Biochemist: The target is uridine kinase from Flavobacteriales, possibly just one domain of it. Where does our nanobody sit?

Structural biologist: On a patch of helices, strands and loops that mixes charged and hydrophobic side chains. All structures and outcomes here come from computation, not experiment.

Biochemist: The target's sequence is: MEIKTKIIGISGASASGKTSASKKVINSLNQENTLLISQDCYYKNYNHLSFEQRNHQNFDHPDSLDLRLLETHIKSLQTGIAVDQPIYDFSSHLRQNKTNKIFPKKIIIIEGTLIFSQNFLRQLFDMTIYVDLNQKECLERRIIRDFHERGRSKESILDQYQKTVKPMFEKFVLPGKLYADLIIPGIDNDKEITKIIEYLQEI

The starting binder, numbered sequentially rather than by an antibody scheme, is: QVQLVESGGGLVQAEGSLRLSCLVSGDTSNARTMGWYRQAPGKQREFVARIFSFGALDYADSVRGRFTISKDNSKKTLYLQMGSLQPEDTAVYYCRLISTDLYWGQGTQVTVSS

What would you expect the binder replacements Asp58→Thr and Ile98→Val to do to binding?

Structural biologist: Probably weaken it greatly. Asp58 in CDR2 forms a salt bridge with the target's Lys195 and a hydrogen bond with its Tyr199, while Ile98 in CDR3 only grazes the surface. The variant has no reliable pose, but losing the charge may matter. The start remains our working design.

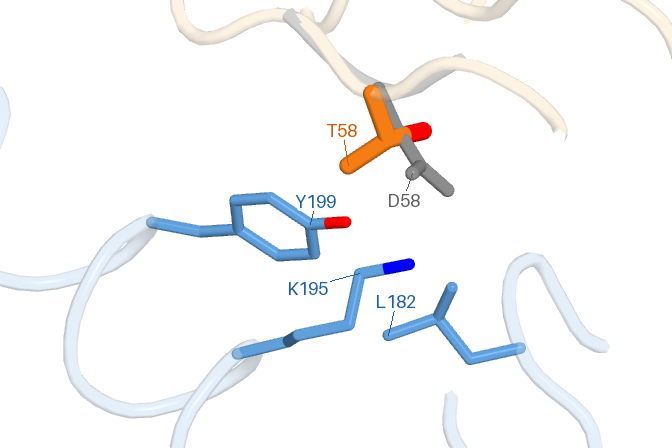
Asp58→Thr is overlaid on the earlier pose, with the old side chain gray, the new orange, and target Leu182, Lys195 and Tyr199 blue. These views use one predicted model apiece and draw its polar contacts as dashes; some don't hold up in repeat predictions, and the text doesn't count them.

Biochemist: If the binder carried Asn30→Met, Phe54→Tyr, Thr100→Ala and Asp101→Leu, would binding get stronger?

Structural biologist: No, it is predicted to weaken sharply. Phe54 in CDR2 rests against target Lys6, Asp126, Met127 and Tyr199, where an added hydroxyl may fit poorly, and Thr100 in CDR3 leans on target Asn119. The other positions are peripheral. Without a dependable pose, I can't assign blame.

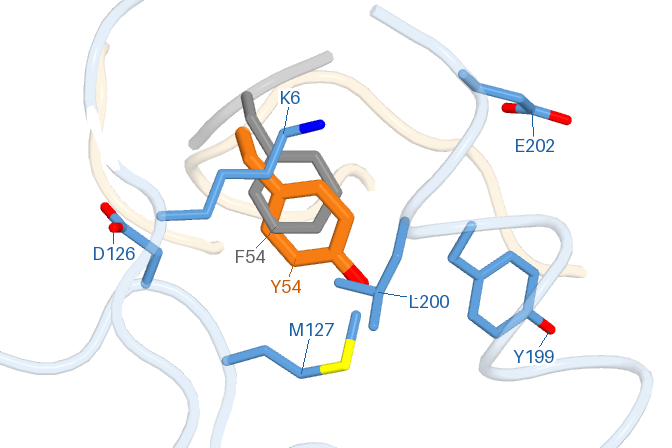
Phe54→Tyr is overlaid on the earlier pose near target Lys6, Asp126, Met127 and Tyr199.

Biochemist: With Arg50→Asn, Phe52→Tyr, Ser53→Val and Asp101→Thr, does the binder become less sticky?

Structural biologist: Yes, far less in the prediction, with no convincing placement. In CDR2, Arg50 hydrogen-bonds to the backbone of target Asp181, and Ser53 to target Asp126. Asparagine may not reach, valine lacks the hydroxyl, and tyrosine adds polarity to Phe52's largely hydrophobic contact.

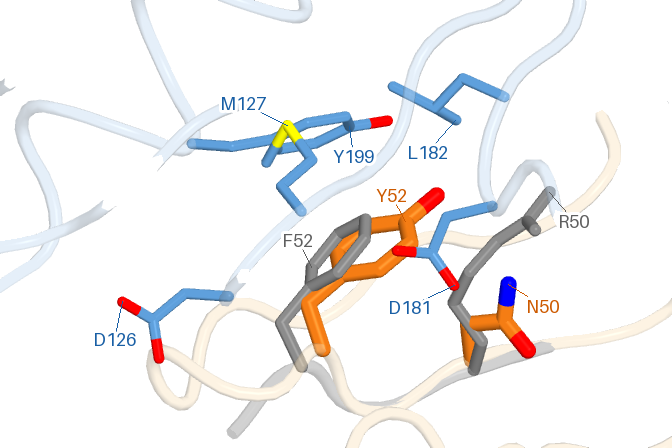
Phe52→Tyr and Arg50→Asn are overlaid on the earlier pose near target Met127, Asp181 and Tyr199.

Biochemist: What do you expect from Thr33→Trp and Tyr59→Ser?

Structural biologist: Much weaker predicted binding. Thr33 in CDR1 hydrogen-bonds to target Asp181, whereas Tyr59 in CDR2 only brushes target Lys195. A rigid indole may crowd that polar spot, though no trustworthy pose shows it.

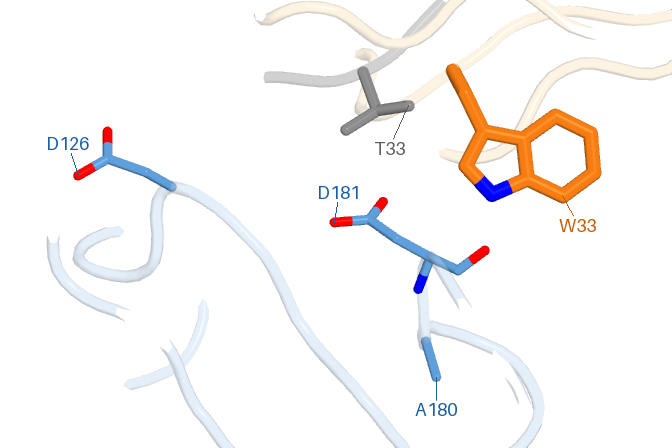
Thr33→Trp appears with target Asp126, Ala180 and Asp181.

Biochemist: Would Phe52→His and Leu57→Asn, both in CDR2, strengthen binding?

Structural biologist: No, the modelled binding falls steeply and the placement becomes uncertain. Phe52 nestles among target Met127, Asp181, Leu182 and Tyr199, while Leu57 hardly participates. Histidine is plausibly too polar for those mostly greasy neighbours.

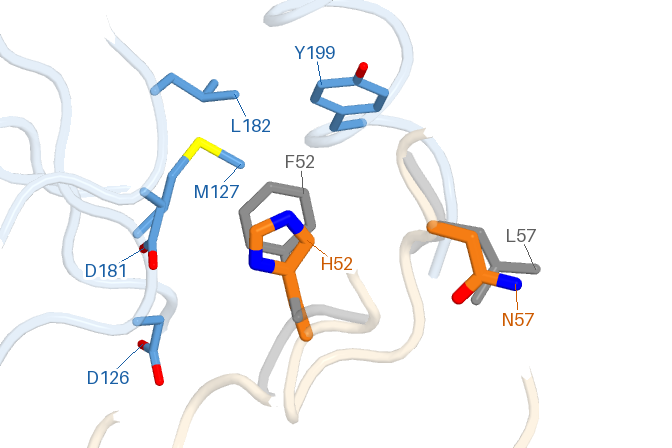
Phe52→His and Leu57→Asn are overlaid on the earlier pose near target Met127, Leu182 and Tyr199.

Biochemist: Is the binder less sticky with Ser53→His and Asp101→Trp?

Structural biologist: Yes, it is predicted to be far less sticky, and no clear pose emerges. Histidine may be too large to copy Ser53's hydrogen bond to target Asp126, and tryptophan removes a negative charge near target Arg122.

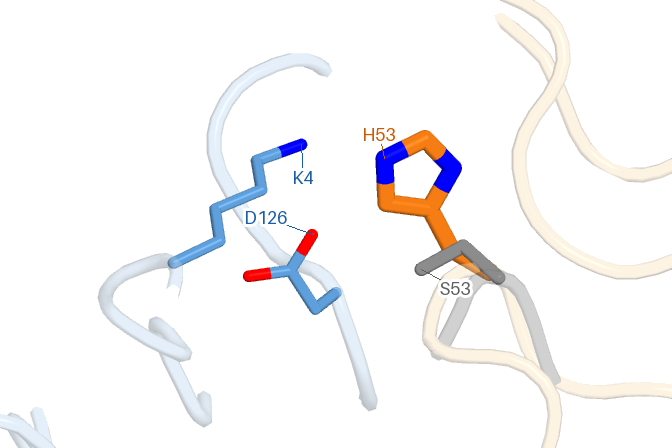
Ser53→His appears with target Lys4 and Asp126.

Biochemist: What should Thr33→Tyr and Phe52→Lys do?

Structural biologist: I expect them to weaken binding severely. A bulky ring replaces the threonine beside target Asp181, and a charge replaces the ring against target Met127 and Leu182. Either could hurt, but the structure is too uncertain to tell.

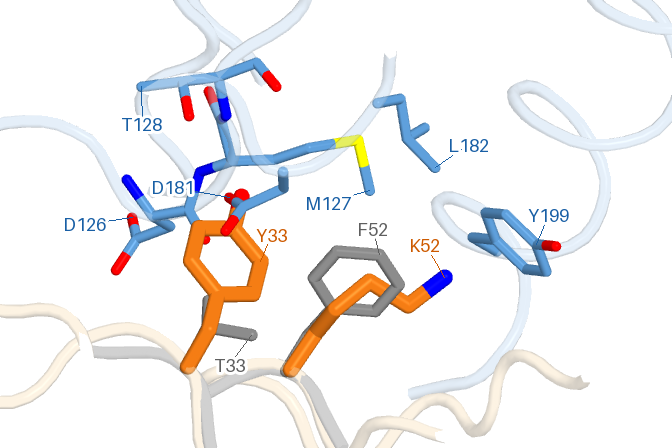
Thr33→Tyr and Phe52→Lys are overlaid on the earlier pose near target Met127, Asp181 and Leu182.

Biochemist: If it carried Phe52→Val and Asp101→Asn, would it bind more strongly?

Structural biologist: No, computed binding is much weaker, without a credible pose. Valine is hydrophobic but probably too short to span target Met127 and Tyr199 as Phe52 does. Neutralizing Asp101 near target Arg122 may also contribute.

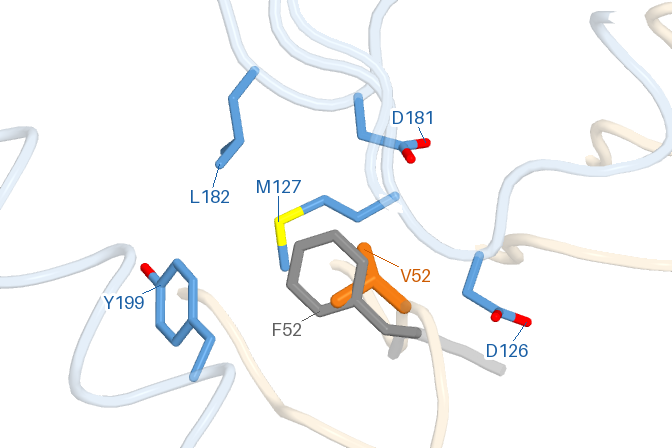
Phe52→Val is overlaid on the earlier pose near target Met127, Leu182 and Tyr199.

Biochemist: Does stickiness drop with Arg32→Met, Arg50→Val, Arg96→Ile and Leu102→Tyr?

Structural biologist: Yes, the predicted drop is large, and the pose is unresolved. Arg32 in CDR1 forms a salt bridge with target Asp181, while Arg50 and CDR3's Arg96 hydrogen-bond to the target's backbone. Hydrophobic side chains can do neither, which may explain it. The working design is still the start.

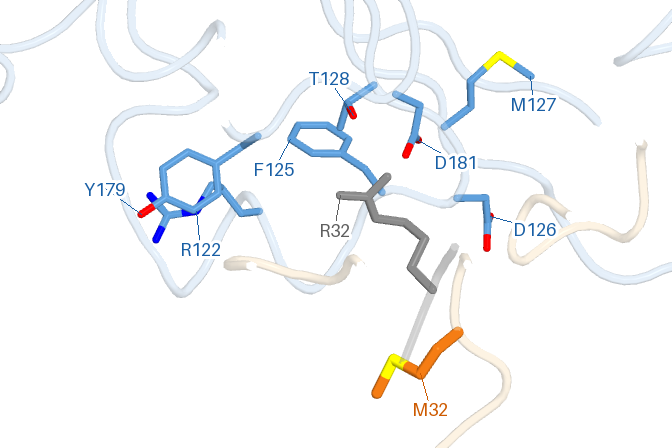
Arg32→Met is overlaid on the earlier pose near target Phe125, Asp126, Thr128 and Asp181.

Biochemist: What would you expect of Ala56→Val and Leu102→Val?

Structural biologist: Stronger predicted binding. In CDR2, Val56 keeps alanine's contact with target Tyr199 and also reaches Glu202. In CDR3, the shorter Val102 lets go of target Leu178 but keeps Tyr179. Arg96 gains a hydrogen bond to the backbone of target Ala180. Fuller packing at position 56 may help, and both replacements enter the working design.

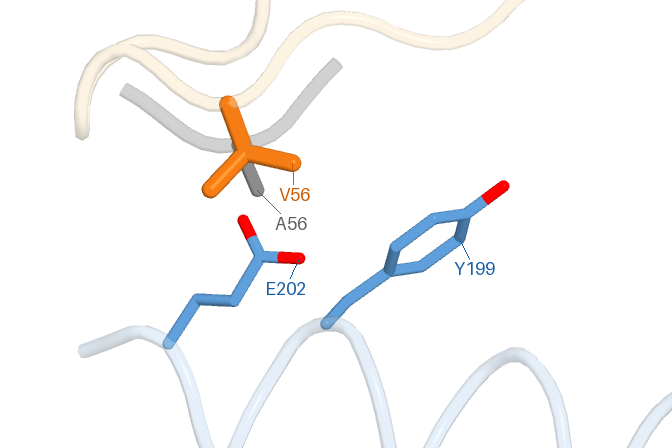
Ala56→Val appears with target Tyr199 and Glu202.

Biochemist: Would Thr33→Ser, Val56→Ala, Thr100→Phe and Val102→Leu make binding stronger?

Structural biologist: No, far weaker in the model. This round undoes both valines, and Ser33 keeps the hydrogen bond to target Asp181 but loses the packing. Phe100 lies against target Asn119 and Gln123, yet its backbone bond to target Arg122 disappears, as does Asp101's salt bridge to that arginine.

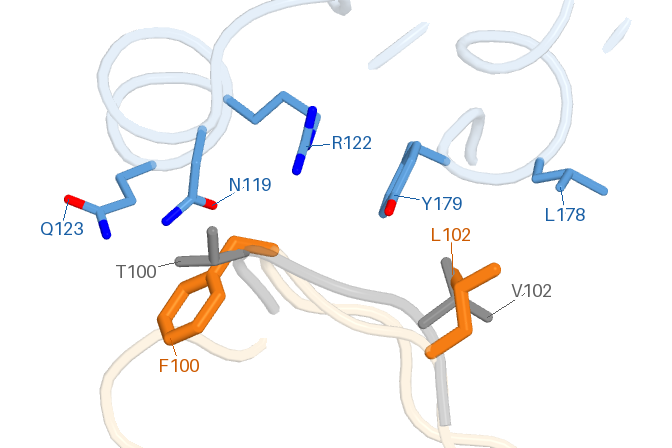
Thr100→Phe and Val102→Leu appear with target Asn119, Arg122, Gln123, Leu178 and Tyr179.

Biochemist: With Thr33→Arg and Arg96→Phe, is it less sticky?

Structural biologist: No, it is predicted to be stickier, so both carry forward. The pose shifts, and Arg33 forms a salt bridge with target Asp181 and reaches the backbone of Phe125. Arg50 also pairs with Asp181, while Arg32 switches to target Asp126. Phe96 makes no lasting contact, so I suspect better charge pairing outweighs Arg96's lost backbone bonds.

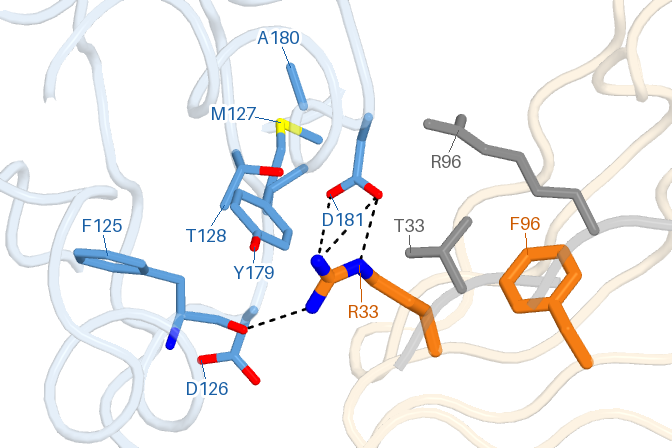
Thr33→Arg and Arg96→Phe appear with target Phe125, Asp126, Ala180 and Asp181.

Biochemist: What might Ser53→Asn and Phe96→Arg do?

Structural biologist: The prediction is weaker binding, so neither stays. Asn53 keeps the hydrogen bond to target Asp126, and Arg96 regains the backbone of target Leu178. However, Arg33 loses its bond to target Phe125, and Arg50 its salt bridge. Perhaps the larger asparagine disturbs that network.

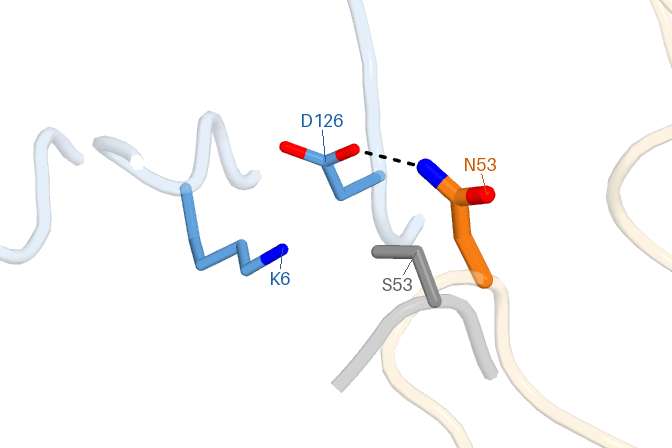
Ser53→Asn appears with target Lys6 and Asp126.

Biochemist: Would binding strengthen with Val56→Gly and Thr100→Ser?

Structural biologist: No, I expect it to weaken greatly, and the binder can't be placed reliably. Glycine removes the side chain lying against target Tyr199 and Glu202 and may loosen CDR2. Thr100 now only skims the target, making it the less obvious cause.

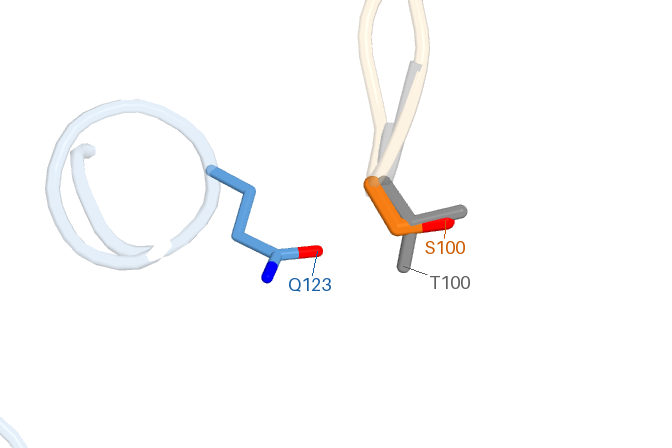
Thr100→Ser is overlaid on the earlier pose near target Gln123.

Biochemist: Do Arg33→Thr and Val56→Ala make it less sticky?

Structural biologist: Yes, less sticky as modelled, so the working design stands. The pose shifts, Thr33 offers target Asp181 only a hydrogen bond, and Ala56 falls short of target Glu202. The binder's Arg32 and Arg50 lose their salt bridges too.

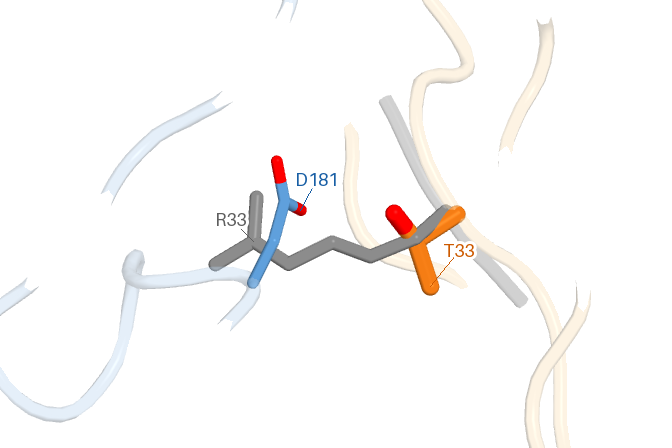
Arg33→Thr appears beside target Asp181, with the old binder overlaid on the new pose.

Biochemist: What would you expect from Phe96→Arg, Ile98→Ala, Ser99→Thr and Thr100→Gly in CDR3?

Structural biologist: Stronger predicted binding, and all are kept. Unlike phenylalanine, Arg96 hydrogen-bonds to the backbone of target Leu178, Tyr179 and Ala180 and pairs with Asp181, though Arg50 loses its salt bridge. Gly100's backbone and Asp101's side chain engage target Arg122. Ala98 and Thr99 scarcely touch the target. Since Arg96 also appears in a losing round, its smaller neighbours here may help the loop settle.

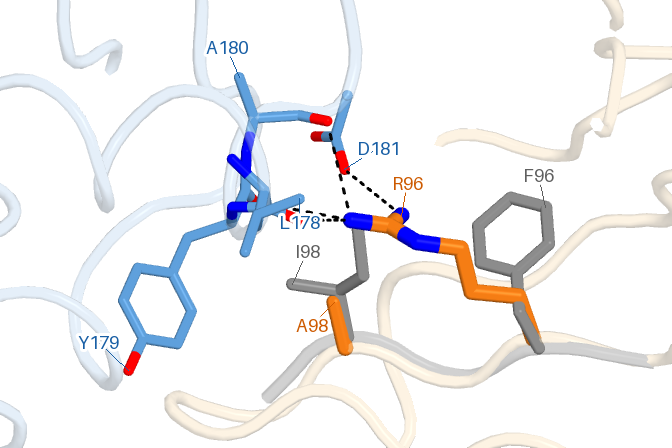
Phe96→Arg and Ile98→Ala appear with target Leu178, Tyr179, Ala180 and Asp181, with the old binder overlaid on the new pose.

Biochemist: Which design is best overall?

Structural biologist: That one, with a confidently modelled interface and far better predicted binding than the start. It carries Thr33→Arg, Ala56→Val, Ile98→Ala, Ser99→Thr, Thr100→Gly and Leu102→Val: QVQLVESGGGLVQAEGSLRLSCLVSGDTSNARRMGWYRQAPGKQREFVARIFSFGVLDYADSVRGRFTISKDNSKKTLYLQMGSLQPEDTAVYYCRLATGDVYWGQGTQVTVSS

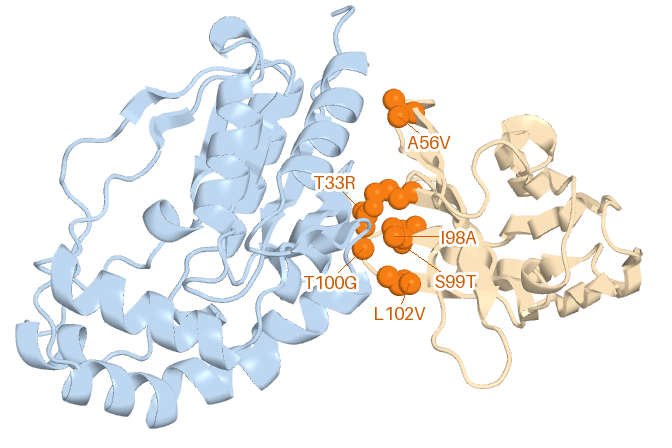
The final complex shows the target pale blue and the binder pale orange, with side chains that differ from the start as orange spheres.

Biochemist: So what does this target want from a binder?

Structural biologist: The predictions favor arginines at binder positions 32, 33, 50 and 96, reaching the target's Asp126, Asp181 and nearby backbone. They favor phenylalanines at 52 and 54 against target Met127, with Val56 and Asp58 on target Tyr199. A small Ser53 suits target Asp126, and a compact CDR3 presents Gly100 and Asp101 to target Arg122 and Val102 to target Tyr179.

Every round combines replacements, so individual preferences remain inferences. Still, the predictions argue against aromatic rings at 33, replacing either phenylalanine, enlarging 53, shrinking 56, or stripping the arginines that face the target's acidic loops.